The starting design was a 64-residue minibinder modelled against a PqqD family protein from Deinococcus, with its first strand paired along a target strand and its helix lying across the neighbouring sheet.

Target: MNQKYEVNPDVLVTDLDDELALLDPHTSRMYTLNAVGRAIWQALRVGGKREDQLVQVVTQEFDVAASQAQADIRTLLGDLDREGLVRRV

Starting design: MAKKILFKIPVIVPGGPGSAYDYDIDAYVYISDDDIDVEVDVDDEKIRRAAKRLVKRLIKRLLQ

Backbone model:
């Protein structure tokens, strides 16, 4: 899979300990990401990433199987893309 | 001069089982000559802190 994702730079972000809160200034919707989601968001902020690159980020930082990380990342990226918080590049 | 603005903020938790729960919170924004103060009517302290910070930044952007 060659698809890359990057964060939408308009989204406002603040840390909550090891979690993250996001606000879309265009819709006034707020979102919360748990520790794994925060790590994924921060990786995407550095530059566009493929799904397999994000699996590596998650499995290096968290005690989770690669197959579970892949499923969770796919779900999260789908949700974030649907909400306009990330974009395909 | 002070203005009071009510924001209704949908809160969404993406990416997992049980993440479909949506609720609105009320944020009250007080704008004066020198300051923007935000009060958020929610019991969860973590959500309240996040909403206060994010809404304040949103309002500052809009007033530019």

On the binder's strand, Pro10 and Ile12 made backbone hydrogen bonds to target Met30. On its helix, Ile47, Ala50, Leu54 and Leu58 met a largely nonpolar surface. All structures and outcomes described here came from computation, not from measurement. Each variant carried mutations in the binder alone and was compared with the parent, the best design up to that point.

With Ile9 to Val and Ile12 to Val, binding was predicted to be about as strong as in the parent, which was retained. Each side chain lost one carbon. Position 9 still grazed the target, while Val12 gave up target Arg29 but kept its contact with Tyr31 and its backbone bonds to Met30 and Thr32.

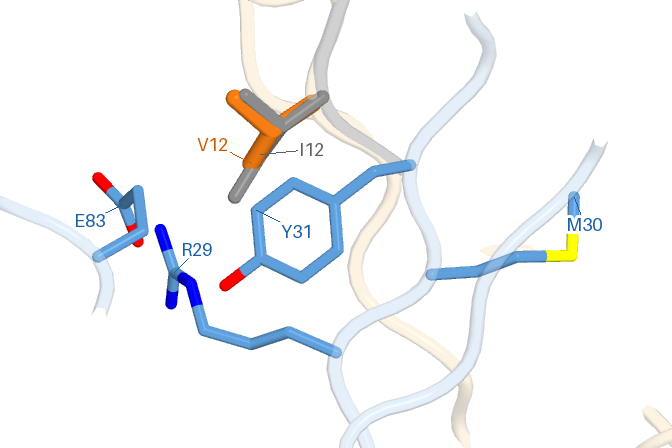
Ile12 to Val beside target Arg29, Met30 and Tyr31, with the old side chain gray, the new one orange and target residues blue. Throughout, dashed lines are the polar contacts of just the one model drawn; only those that persist from model to model count as bonds in the text.

For Pro14 to Val, Ala50 to Phe and Leu58 to Thr, the estimated affinity was far lower than the parent's. Pro14 had rested on target Tyr31, Leu33 and Leu80, Ala50 on target Leu16, and Leu58 on target Leu23 and Pro25. No reliable complex emerged, so crowding by the large phenyl ring was only a possible explanation.

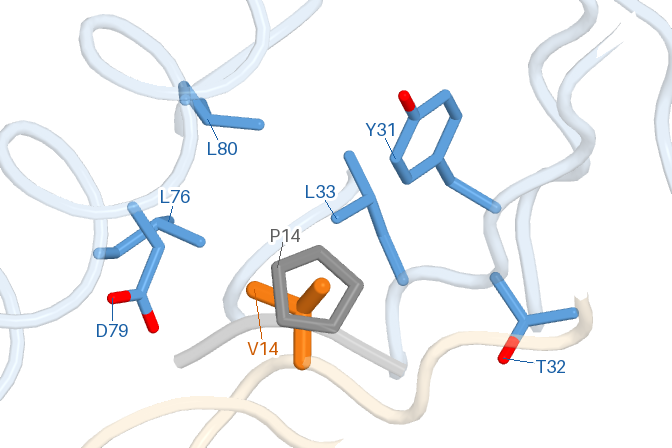
Pro14 to Val beside target Tyr31, Leu33 and Leu80.

A variant combining Ala50 to Glu and Leu54 to Met was expected to bind far less tightly. Leu54 had nestled among target Leu12, Val13, Thr14, Ala21, Leu22 and Leu23. The variant could not be placed with confidence; flexible methionine may have fitted this patch poorly, or glutamate may have been costly to bury against target Leu16.

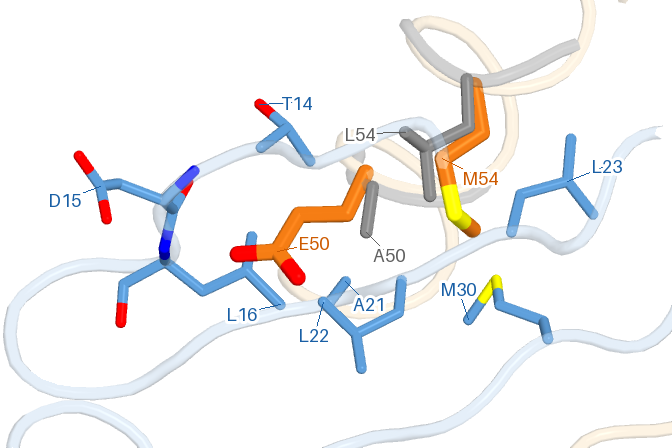
Leu54 to Met and Ala50 to Glu, laid onto the parent's pose near target Leu16, Ala21 and Leu23.

With Ala2 to Lys, Ile9 to Asn and Gly15 to Leu, modelled binding was weaker. Position 2 stayed out of contact and Asn9 lay against target Met30. Leu15 exchanged glycine's backbone bond to target Asp79 for one to Asn34 and reached target Val36 and Ile40. The binder shifted and lost its strand pairing, which probably outweighed the new packing.

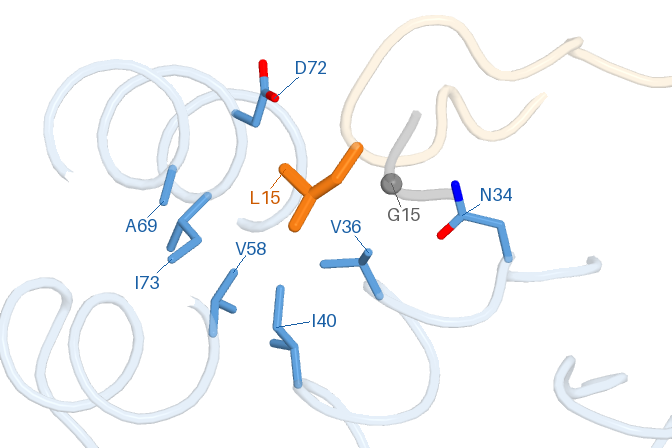
Gly15 to Leu near target Asn34, Val36 and Ile40, with the parent laid onto the new pose.

The computed affinity for Ile12 to Val with Ala50 to Ile was far lower, and no dependable pose was found. Since Val12 had been tolerated earlier, suspicion fell on the branched isoleucine, which replaced a lone methyl group against target Leu16.

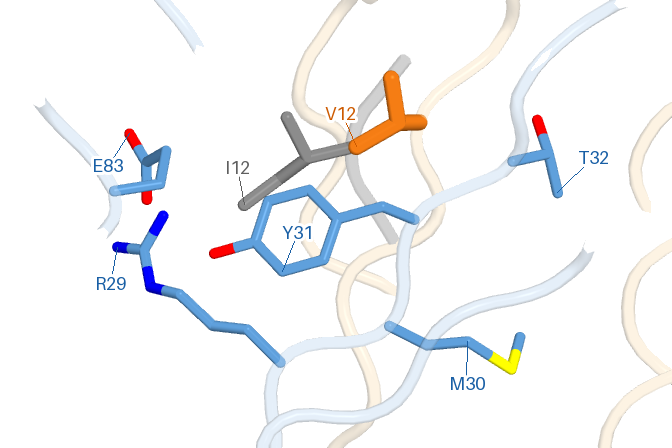
Ile12 to Val beside target Arg29, Tyr31 and Thr32.

The variant with Gly15 to Tyr and Ala50 to Glu was predicted to bind much less tightly, and its placement was uncertain. Tyrosine may have restricted the backbone that bonded to target Asp79, while glutamate again brought bulk and charge to the position facing target Leu16.

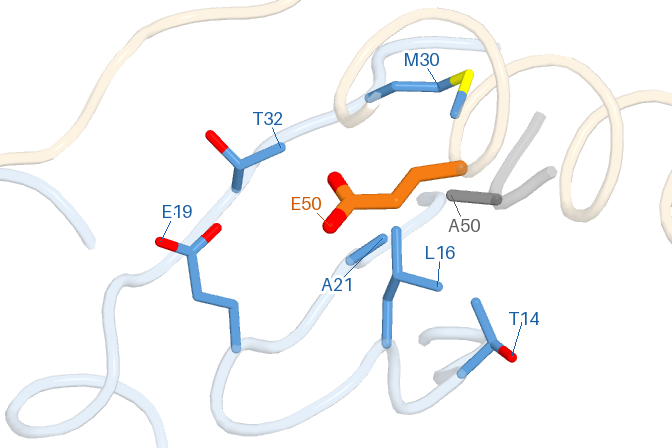
Ala50 to Glu beside target Leu16, Glu19 and Met30.

With Ile9 to Lys, Pro14 to Ala and Arg57 to His, predicted binding was weaker. Lys9 made no lasting contact, and Ala14 only brushed the target where proline had packed. His57 still touched target Leu12 but lacked the longer arginine's hydrogen bond to the backbone of target Val13. The binder also shifted, losing part of its strand pairing.

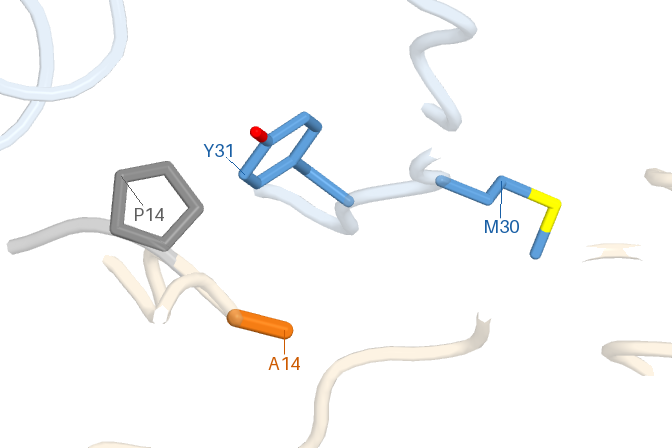
Pro14 to Ala near target Met30 and Tyr31, with the parent laid onto the new pose.

For Val11 to Ala with Leu54 to Ile, estimated affinity fell far below the parent's, and the binder had no convincing position. Val11 had only skimmed target Met30, making Leu54 the likelier source. Isoleucine matches leucine in size but branches nearer the backbone, so shape may have mattered as much as hydrophobicity.

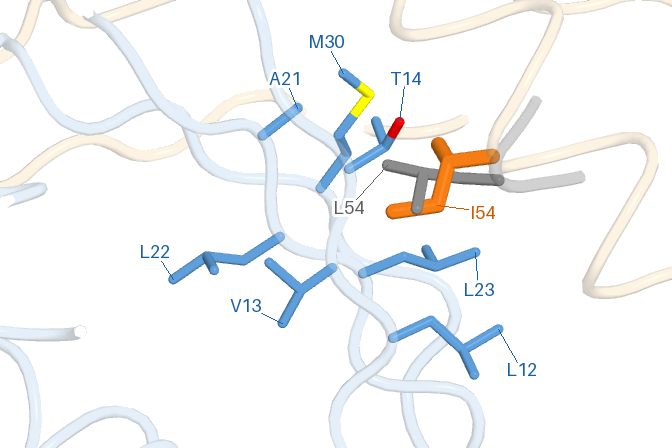
Leu54 to Ile beside target Leu12, Ala21 and Leu23.

A variant carrying Gly15 to Arg and Ile47 to Lys was expected to bind far less tightly. Position 15 lost its backbone bond to target Asp79. Lys47 lay on target Leu16 instead of Met30, and binder Lys46 switched its salt bridge from target Glu19 to Asp17. A charged side chain was plausibly a poor substitute for isoleucine's nonpolar contact with methionine.

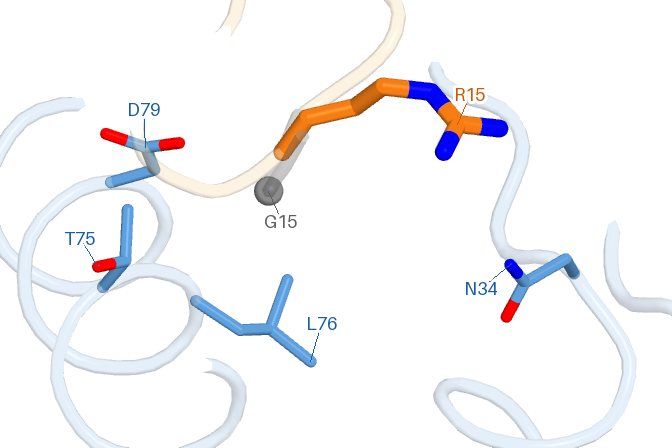
Gly15 to Arg beside target Asn34 and Asp79.

With Ile12 to Arg, Val13 to Leu and Lys46 to Ile, modelled binding was weaker. The binder moved, and neither Arg12 nor Leu13 held a steady contact, so the packing and backbone bonds of Ile12 were gone. Ile46 touched target Leu16 but, being uncharged, could not keep the salt bridge to target Glu19.

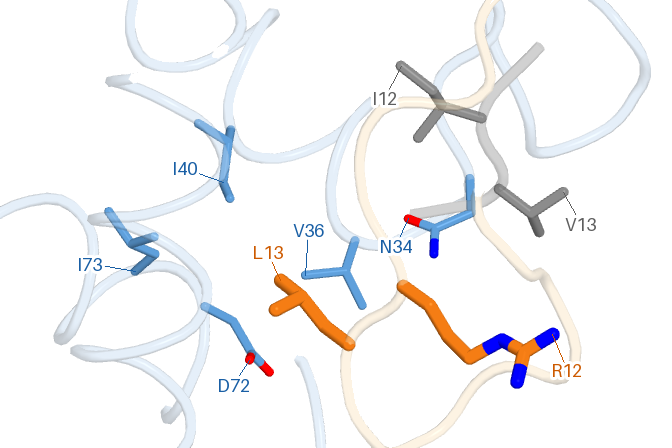
Ile12 to Arg and Val13 to Leu near target Asn34, Val36 and Ile40, with the parent laid onto the new pose.

The affinity computed for Ile9 to Arg with Arg49 to Glu was lower than the parent's. Both original residues had touched the target only lightly. Glu49 now made no steady contact, while Arg9 sat against target Arg29. Repulsion between these positive charges may have driven the accompanying shift, which broke the backbone bond from binder Pro10 to target Met30.

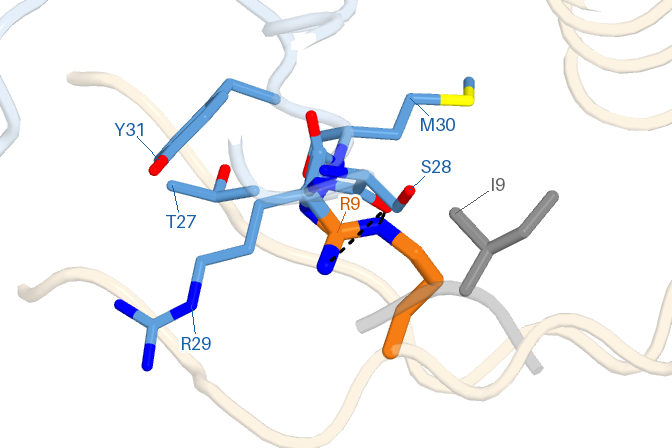
Ile9 to Arg beside target Ser28, Arg29 and Met30.

The variant with Ile47 to Leu and Leu54 to Gln was predicted to bind far less tightly. Without a trustworthy pose, the cause could only be inferred: glutamine offered a polar amide to the patch around target Leu23, and leucine changed the shape presented to target Met30.

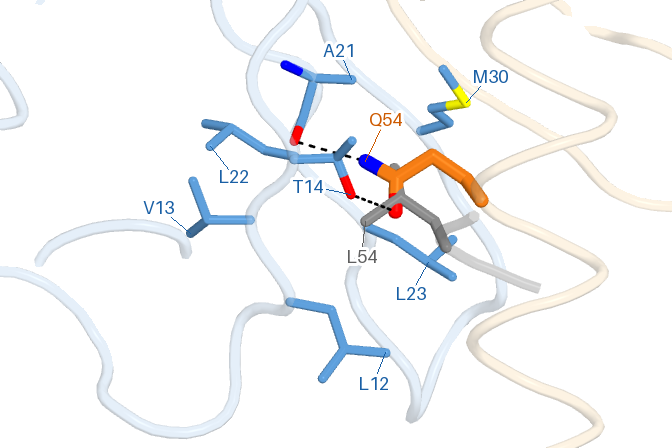
Leu54 to Gln beside target Leu12, Ala21 and Leu23.

With Ile47 to Thr and Arg53 to Tyr, predicted binding was much weaker. The smaller, more polar threonine scarcely reached target Met30. Tyr53 leaned on target Thr14 but replaced neither of arginine's hydrogen bonds, to that threonine and to the backbone of target Asp15.

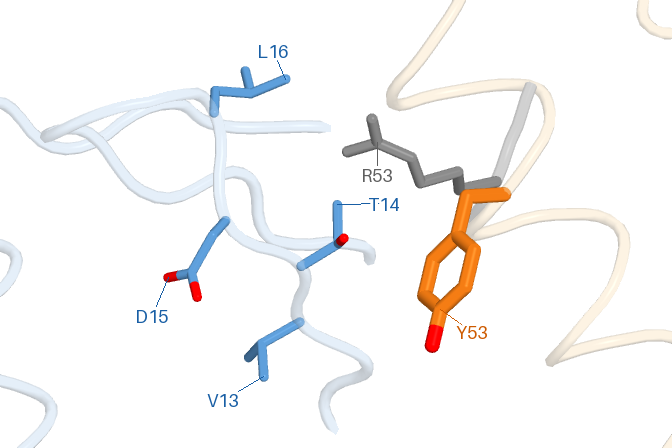
Arg53 to Tyr beside target Thr14 and Asp15.

For Pro10 to Thr with Ile12 to Val, estimated affinity was far higher, and this variant became the parent. Thr10 kept the backbone bond to target Met30 and added one to Ser28. Proline lacks a backbone amide hydrogen, so its replacement probably let the strand pairing extend, although neither mutation was tested alone. Val12 stayed on target Arg29 and Tyr31, and binder Asp22 gained a salt bridge to that arginine. These gains came despite lost contacts with target Thr32, Leu33, Asp79 and Leu80.

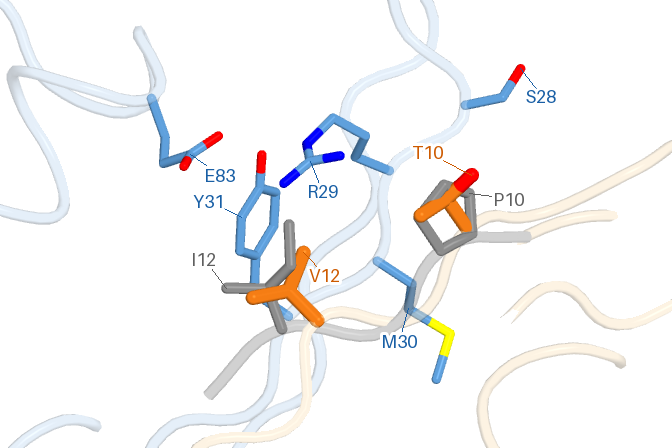
Pro10 to Thr and Ile12 to Val beside target Ser28, Arg29, Met30 and Tyr31.

A variant adding Phe7 to Gln, Gly15 to Ser and Asp22 to Glu was expected to bind more tightly, and it became the parent in turn. Gln7 hydrogen-bonded to target Ser28, where phenylalanine had merely packed, plausibly a better match for a hydroxyl group. Glu22 kept the salt bridge to target Arg29, though close to the like charge of target Glu83. Position 15 had no steady contact before or after, and binder Ile9 gained packing against target Leu23 and Ser28.

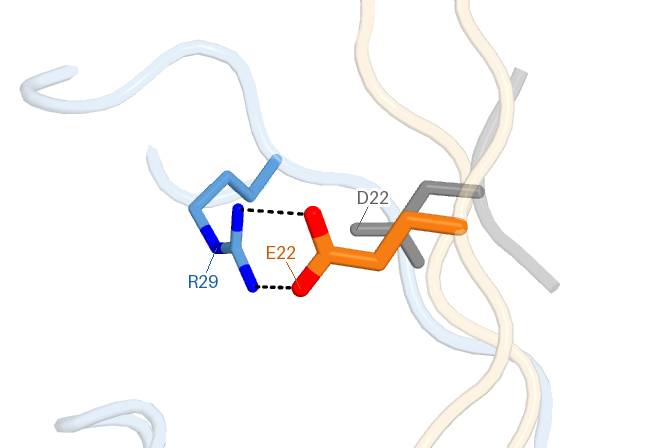
Asp22 to Glu beside target Arg29.

With Lys8 to His, Ala50 to Phe and Ala51 to Met, modelled binding was far weaker than in the new parent. Position 8 still grazed target Ser28, while Met51 lost alanine's light touch on target Met30. Phe50 lay on target Leu16 and Thr32 rather than Leu16 and Met30, suggesting that its ring kept the helix from seating closely.

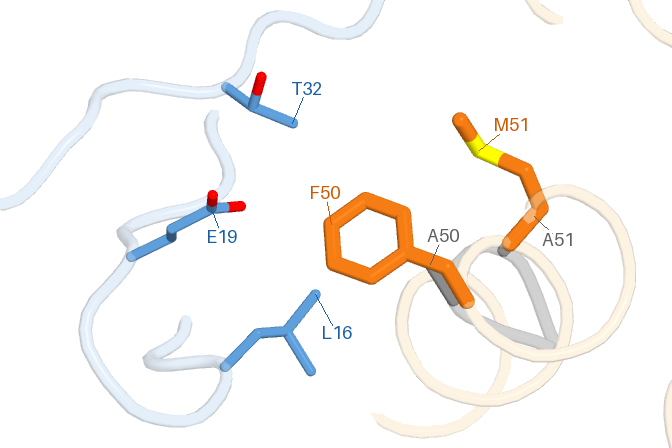
Ala50 to Phe and Ala51 to Met near target Leu16 and Thr32, with the parent laid onto the new pose.

The estimated affinity for Arg57 to Glu with Leu58 to Lys was close to the parent's, and neither mutation was kept. Glu57 lost the backbone bond to target Val13 but still rested on Leu12. Lys58 preserved the packing against target Leu23 and Pro25, presumably through its hydrocarbon stem, and hydrogen-bonded to target Ser28 in place of binder Gln7.

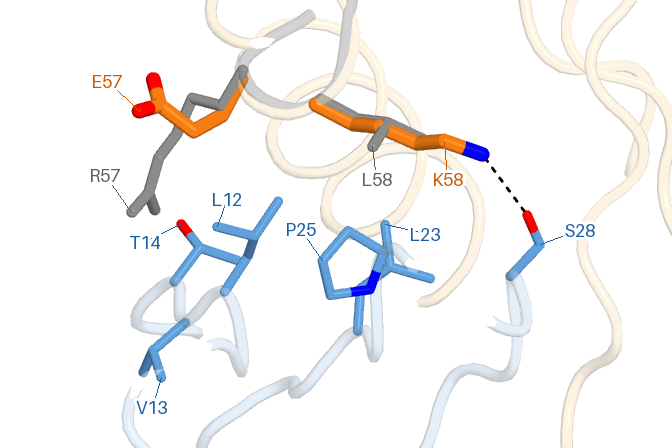
Arg57 to Glu and Leu58 to Lys beside target Leu12, Leu23, Pro25 and Ser28.

The variant with Pro14 to Leu and Asp24 to Ile was predicted to bind about as tightly as the parent, which again stood. Leu14 kept the contact with target Tyr31 and added Asp79, while position 24 remained out of contact. Packing gained and lost elsewhere apparently balanced out.

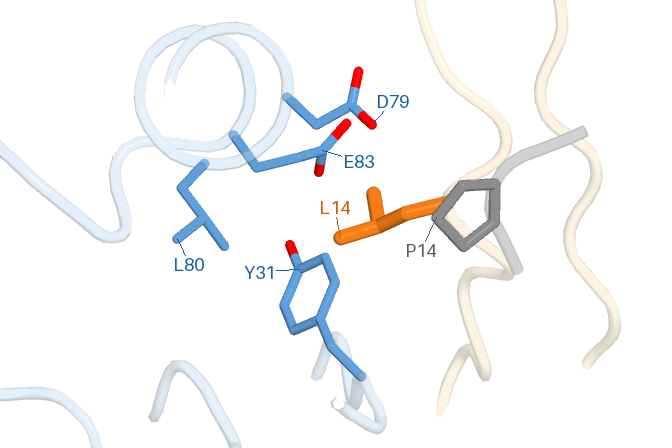
Pro14 to Leu beside target Tyr31 and Asp79.

The best design therefore carried Phe7 to Gln, Pro10 to Thr, Ile12 to Val, Gly15 to Ser and Asp22 to Glu. Its interface was modelled confidently, and its predicted binding was far stronger than at the start.

Final design: MAKKILQKITVVVPSGPGSAYEYDIDAYVYISDDDIDVEVDVDDEKIRRAAKRLVKRLIKRLLQ

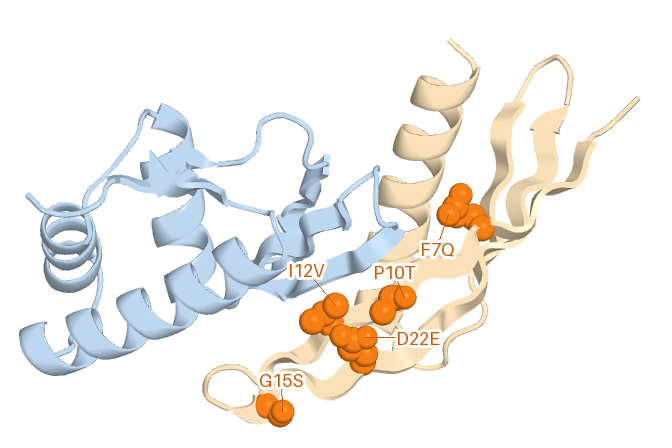
The final complex, with the target pale blue, the binder pale orange and the side chains that differ from the start as orange spheres.

Against this target, the predictions favored a binder strand paired with target Ser28 and Met30, with threonine rather than proline at position 10 and a compact nonpolar residue at 12. Beside it, they favored a hydrogen-bond partner for target Ser28 and an acidic residue at binder position 22, facing target Arg29. Variants with a positive charge at binder position 9 or 12 fared worse.

On the binder's helix, the predictions favored Ile47 against target Met30, a small Ala50 against target Leu16, Leu54 in the nonpolar patch, and Arg53 bonding to the target backbone. Every variant altering one of these four fared far worse, though always alongside other mutations. Positions 57 and 58 accepted a change of charge when their packing survived. The main things the predictions discouraged were bulk or charge at 50, and polar or reshaped side chains at 47 and 54.